# Editing a minibinder against a lipocalin-like protein

The starting design is a 71-residue helical minibinder whose second and third helices lie across the β-strands of a lipocalin-like domain-containing protein from *Polycladospora coralii*. All structures and binding outcomes described here are computed, and none has been measured.

Target sequence: MSLTGVWVGTDGSTTHITEIVNDTSRTIYWTSSSSIQGSQFANEFTGYYLPNAANLGGTGILIGNWNDVPLPNIGLSNSGTLWISVSQDENTMDQFGASETYGTVRWIRQ

Starting binder: MTPKEAARKMREIIKRENPDLAPMIDVFFDPLDNMLDENPGEQEKIVRGFAKAFGFDYPDSAEPSEEALRQ

Here is the predicted structure of the unmutated complex.
């Protein structure tokens, strides 16, 4: 199974993930946004995913960089590094670190 | 040992035990030092996440020892 798909954050955001498998790596690209009235945002992410961490007795790990997509009515545009633990069944993700506050802390595969 | 020393030790152990994965392990550990430096109040939390991801034990309330990092 891959991380490709639609994920909903516990903050109400929707994240569309694409996993690209190369010979030596798994690259993750996502776009994330909120359609909640009065609280609209968008960002994108590029990173690397290691599912084989579960074969070492742990969970999967996903790390990468995110940046807000500039929108005309948004006053700030942030970016940072994001670190995520991925469940063994690849249906849940949990943030465990970020260099700048990233509002979504838990994602659930739809 | 400190969170940075714990991270360095985990990296060493994982690569020693899984030499075929070494280039991929480096992708995840190379940026870790910078992330810890930029988030000094979160170093234990970040390293604990790495420990969980790679199957290491990491005590909740004390600096880890090498023995605690080995399952």
């Amino acid at each position: 199974m891959s991380l490709t798909g639609v994920w909903v954050g516990t903050d109400g955001s929707t994240t569309h993930i694409t996993e690209i498998v190369n010979d030596t790596s798994r690259t993750i690209y996502w776009t994330s946004s909120s359609s909640i009235q009065g609280s609209q945002f968008a960002n994108e992410f590029t990173g690397y995913y290691l599912p084989n961490a579960a074969n070492l007795g742990g969970t999967g790990i996903l790390i990468g960089n995110w940046n807000d997509v500039p929108l005309p009515n948004i006053g700030l545009s942030n970016s940072g590094t994001l670190w995520i633990s991925v469940s063994q069944d690849e249906n849940t993700m949990d943030q465990f670190g970020a260099s700048e506050t990233y509002g979504t802390v838990r994602w659930i595969r739809q | 040992m400190t969170p940075k020393e714990a991270a360095r030790k985990m990296r060493e152990i994982i690569k020693r035990e899984n030499p075929d994965l070494a280039p991929m392990i480096d992708v995840f550990f190379d940026p870790l030092d910078n992330m810890l430096d930029e988030n000094p109040g979160e170093q234990e939390k970040i390293v604990r996440g790495f420990a969980k991801a790679f199957g290491f034990d990491y005590p909740d309330s004390a600096e880890p020892s090498e023995e605690a990092l080995r399952q």

Helix 2 covers target Y48, L50 and I63, helix 3 reaches target I61, W83 and F96, and helix 1 meets target L56. Each design edits the parent, meaning the best binder so far, and is compared with it. Residues belong to the binder unless identified as the target's.

## Helices 2 and 3 on the strands

Design 1 makes M24T in helix 2, where the methionine rests against target T24, S25 and L50. Predicted binding is essentially unchanged, and the parent stays. The shorter threonine only grazes target T24 and L50, while K52 picks up target T59, which may compensate.

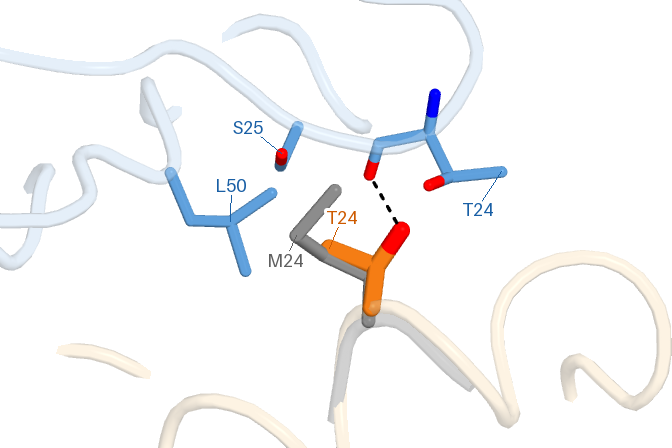
M24T beside target T24, S25 and L50, with the old side chain gray, the new one orange and target residues blue. The close-ups each come from a single predicted structure, whose polar contacts are dashed; the discussion ignores those that don't recur across predictions.

Design 2 carries K45L, replacing a helix 3 lysine that just brushes target F96. The result is a predicted loss. No reliable binding arrangement emerges, and so slight an original contact does not explain why.

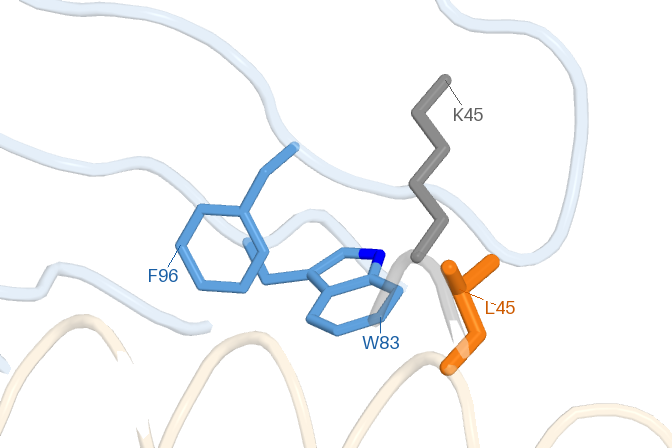
K45L with target W83 and F96.

In design 3, I25W replaces a helix 2 isoleucine in marginal contact with target L50. This too gives a predicted loss. The binder cannot be placed with confidence, perhaps because the bulky indole lacks room.

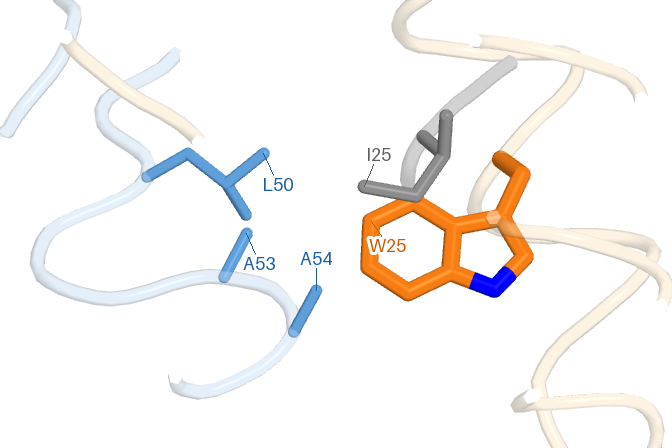
I25W with target L50, A53 and A54.

Design 4 introduces F54N in helix 3, whose phenylalanine lies against target L50, L56 and I61. A predicted loss follows, with no dependable pose. A small polar amide is probably a poor substitute for a ring among aliphatic side chains.

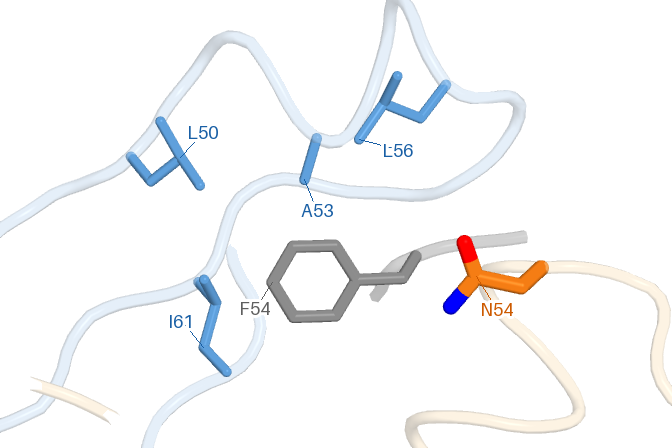
F54N laid onto the parent's pose, with target L50, A53, L56 and I61.

## The loop after helix 1 and the central surface

Design 5 combines N18Y in the loop, I25V and P31I in helix 2, and G49K in helix 3. The old residues only skim the target, at L56, L50, I63 and F96 respectively. Together the edits bring a predicted gain, and this becomes the parent.

The binder shifts position. Y18 now lies on target A53, A54 and L56, V25 on target L50, I31 on target Y48 and I63, and K49 on target W83 and F96. Fuller nonpolar contact is a plausible cause, and removing a proline may steady helix 2, but no single edit can be credited.

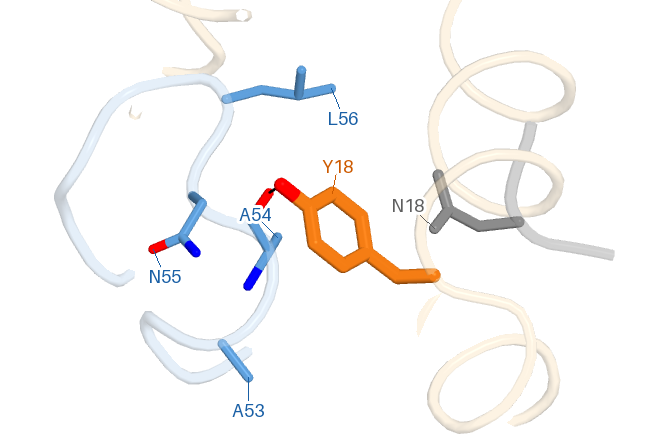
N18Y with target A53, A54, N55 and L56.

Design 6 applies Y18Q, L21Y, M24T and F50V. In the parent, Y18 and L21 share target A53 and A54, with Y18 also on target L56. M24 spans target T24, S25, R26, Y48 and P51, and F50 meets target I63, W83 and F96. The set produces a predicted loss and no trustworthy pose. Stripping the rings from positions 18 and 50 may contribute, though the effects cannot be separated.

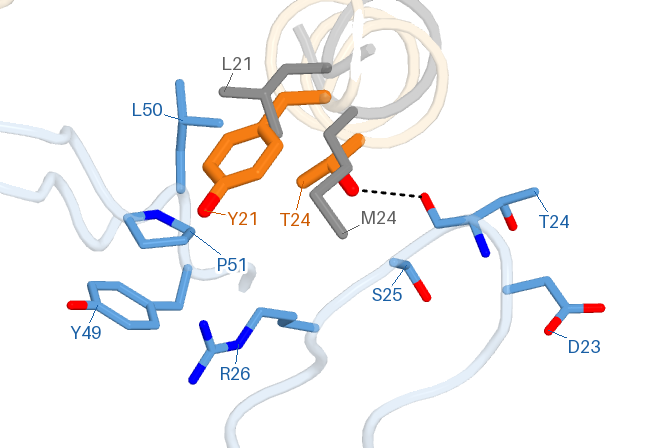
M24T and L21Y with target D23 to R26 and Y49 to P51.

Design 7 joins Y18L and F50V, at the sites just described, with F28Y and F54E. F28 sits on target Y48, L50, I61 and I63, while F54 touches target L50 and I61 and forms a backbone hydrogen bond with target G57. The predicted loss is large, and the complex is not modelled convincingly. Bringing a hydroxyl and a charge onto a hydrophobic surface while shrinking other side chains is probably costly.

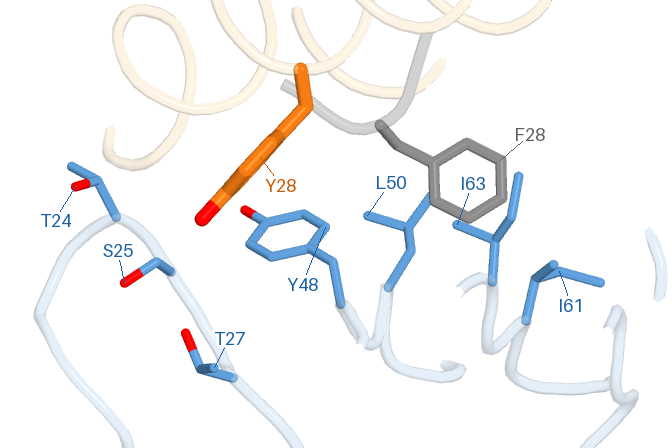
F28Y laid onto the parent's pose, with target Y48, L50, I61, I63 and nearby residues.

Design 8 makes I31Y, where the isoleucine covers target Y48 and I63. It registers a predicted loss. The tyrosine keeps both partners, reaches target G64 and hydrogen bonds to target N65, including its backbone, so the contacts do not account for the result. The new bonds may merely replace bonds to water.

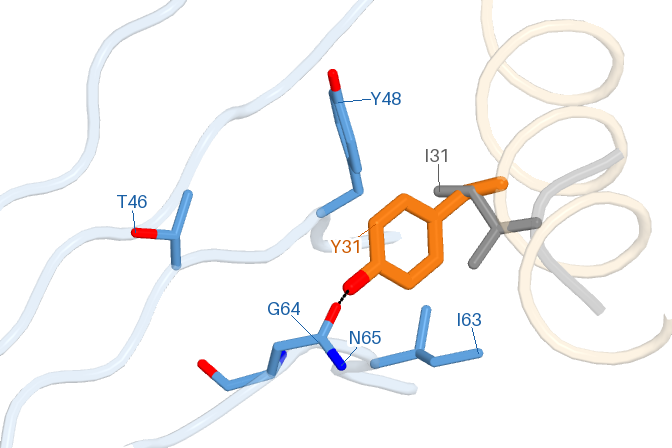
I31Y with target T46, Y48, I63, G64 and N65.

In design 9, L21H alters the loop leucine lying on target A53 and A54. The prediction hardly moves, and the parent is retained. Histidine holds no persistent target contact, suggesting that the leucine contributes little here.

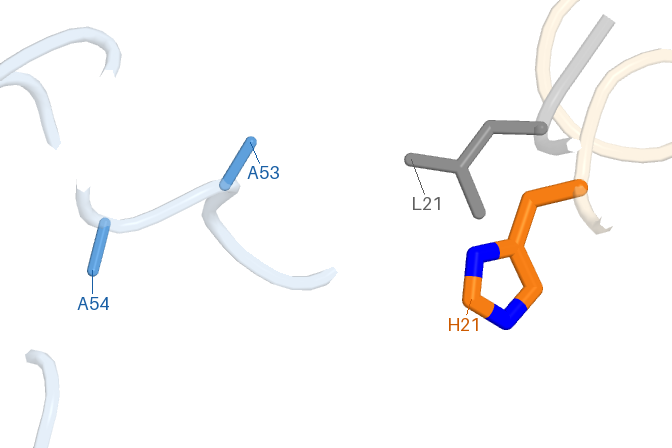
L21H with target A53 and A54.

## Helix 2 and its neighbours at the interface

Design 10 makes M35E, changing a helix 2 methionine that contacts target I63 and W83. A predicted gain makes it the new parent. The glutamate still lies against target W83 and hydrogen bonds to target T81. Elsewhere, Y18 reaches target L50 and F54 gains a backbone hydrogen bond with target G58. Glutamate plausibly suits this margin, offering methylenes to the indole and a carboxylate to polar neighbours.

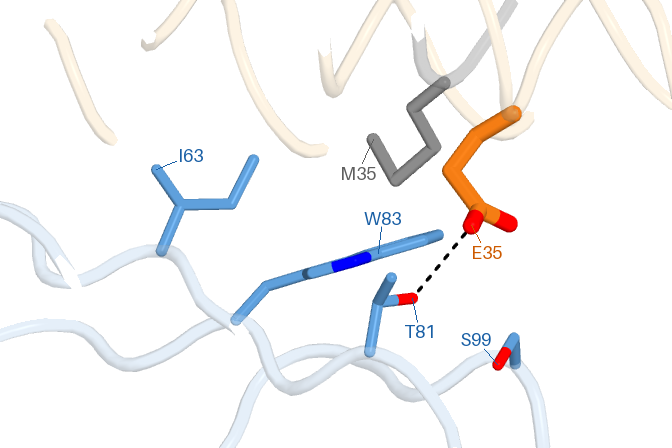
M35E with target I63, T81, W83 and S99.

Design 11 returns to M24T, with the methionine now against target S25, R26, Y48 and L50. In this parent the edit causes a predicted loss. Threonine keeps target Y48 and hydrogen bonds to the backbone of target T24, but gives up the other partners. V25 gains target L50, while F54 loses its bond to target G58. Methionine's reach seems to matter more in this pose than in the starting one.

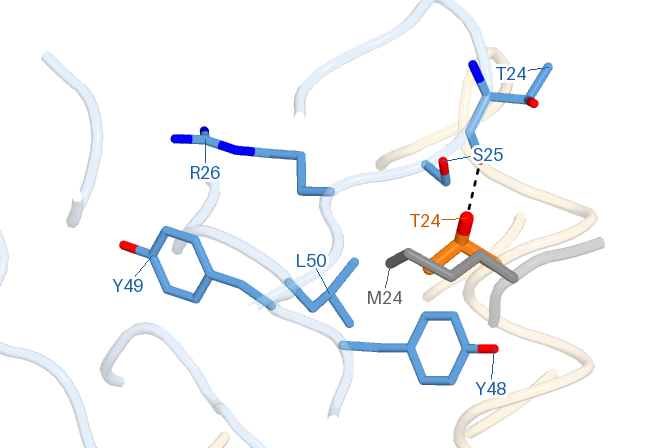
M24T with target T24 to R26 and Y48 to L50.

Design 12 comprises Y18F, D20K, M24D and F50D. Y18 lies along target L50, P51, A53 and L56, hydrogen bonding to the target backbone at P51 and A53. D20 grazes target D23 and T24, M24 sits as just described, and F50 covers target I63, W83 and F96. A large predicted loss results, with no credible pose. Two aspartates in place of hydrophobic side chains are likely contributors, as is the missing tyrosine hydroxyl.

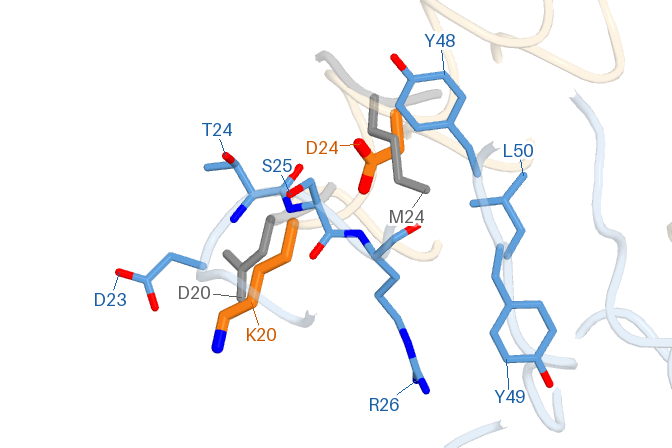
M24D and D20K laid onto the parent's pose, with target D23 to R26 and Y48 to L50.

Design 13 groups I13V and E17D in helix 1 with I31H and F54D. I13 brushes target L56, and E17 rests on it while hydrogen bonding to target N55. I31 contacts target Y48 and I63, and F54 contacts target L50 and I61, with its backbone bonded to target G58. Again the predicted loss is large and the placement uncertain. The edits are confounded, but a polar residue at 54 is a reasonable suspect given design 4.

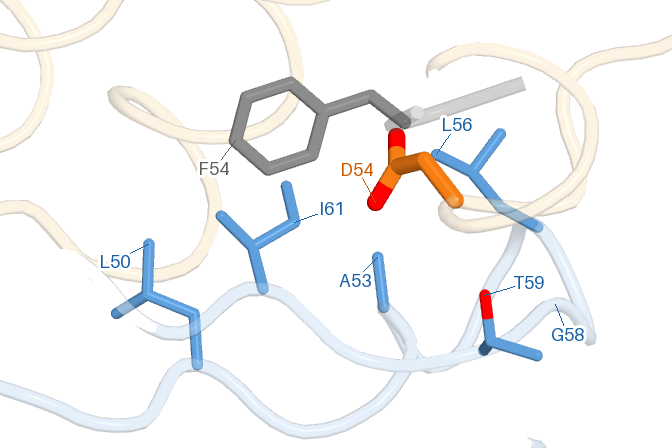
F54D with target L50, A53, L56, G58, T59 and I61.

## Helix 2 and the periphery

Design 14 makes P23A, at a helix 2 proline with no lasting target contact. It yields a predicted gain and becomes the parent. Alanine has no steady contact either. I31 gains target T81, while E35 loses its hydrogen bond to that residue, L21 leaves target S25 and M24 leaves target R26. The benefit is presumably indirect, perhaps through a more regular helix, and it does not appear to need the E35 hydrogen bond.

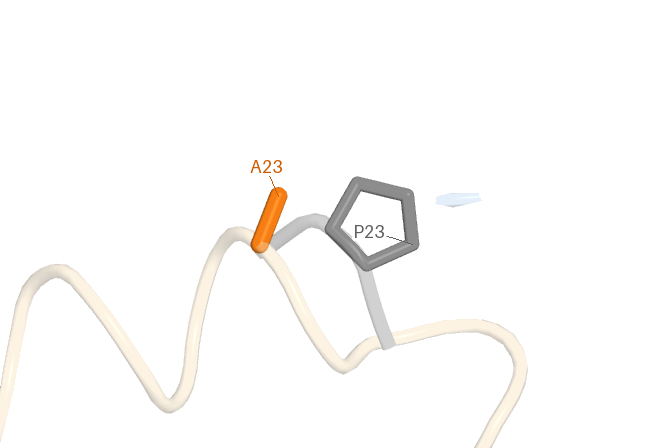
P23A, with no target residue close enough to be drawn.

In design 15, V27G removes the helix 2 side chain resting on target Y48. The outcome is a large predicted loss. Glycine scarcely reaches the ring, and E35 loses contact with target S99. The edit probably both uncovers the tyrosine and loosens the helix.

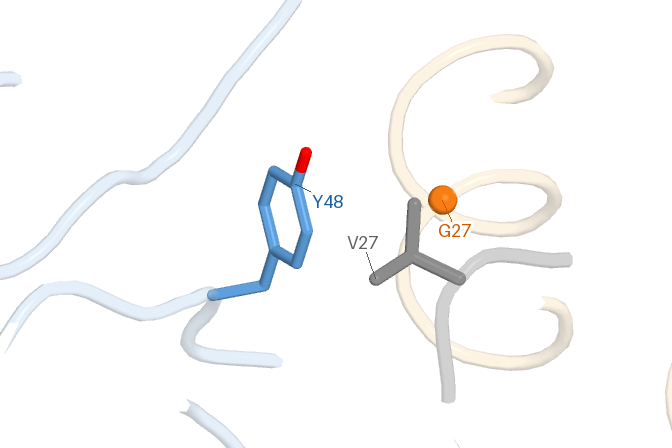
V27G with target Y48.

Design 16 makes M24T in the current parent, whose methionine touches target S25, Y48 and L50. This time the predicted loss is large. Threonine retains target Y48 and forms hydrogen bonds with the backbone of target T24. Contacts rearrange along the helix: V25 gains target L50, F28 leaves target Y48, I31 trades target T81 for Y48, and E35 trades target S99 for a hydrogen bond to T81. The seating of helix 2 seems to have grown dependent on the methionine.

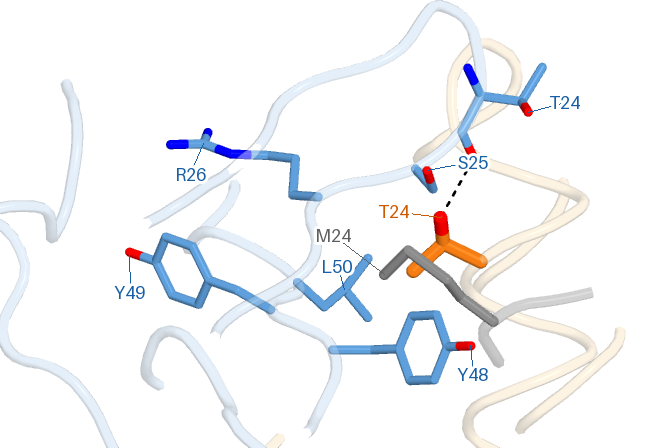
M24T with target T24, S25, R26, Y48, Y49 and L50.

Design 17 makes E66D in helix 4, where the glutamate has no stable target contact. It comes out as a predicted loss. Aspartate also has no stable contact, and L21 gains target S25, neither of which explains the result.

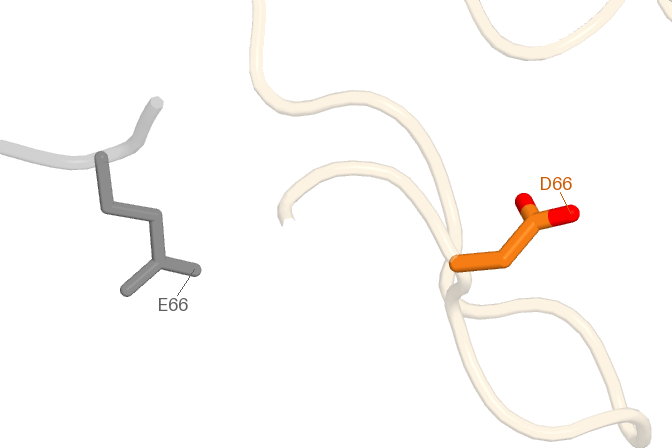
E66D with the parent laid onto the new pose and no target residue near enough to be drawn.

## The complete interface

The best binder is design 14, carrying N18Y, P23A, I25V, P31I, M35E and G49K. It shows a large predicted gain over the start, and its interface is modelled with confidence.

Final binder: MTPKEAARKMREIIKREYPDLAAMVDVFFDILDNELDENPGEQEKIVRKFAKAFGFDYPDSAEPSEEALRQ

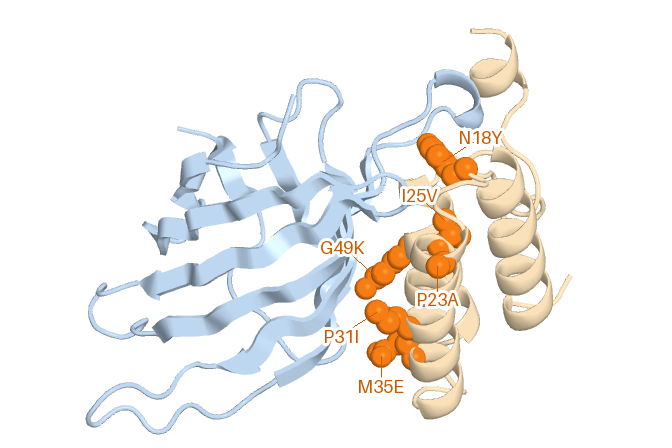
The final complex, with the target pale blue, the binder pale orange and the changed side chains as orange spheres.

The predictions favor hydrophobic coverage of the target's strands. Helix 2 supplies long, flexible M24 on target S25, Y48 and L50, V27 on target Y48, aromatic F28 on target Y48, L50, I61 and I63, and aliphatic I31 on target I63 and T81. Helix 3 adds F54 on target I61, F50 on target I63, W83 and F96, and a backbone hydrogen bond from A53 to target T59. Single edits support the choices at 24, 27, 31 and 54, whereas F28 and F50 are changed only in combinations.

At the margins, the predictions favor side chains with both nonpolar and polar character: E35 beside target W83 and S99 and, on combined edits only, Y18 on target L50 with a hydrogen bond to the backbone of target A53. They also prefer alanine to proline at 23. They argue against shortening residues 24 or 27, placing bulky aromatics at 25 or 31, putting polar or charged groups on the hydrophobic centre, and trading nonpolar packing for extra hydrogen bonds.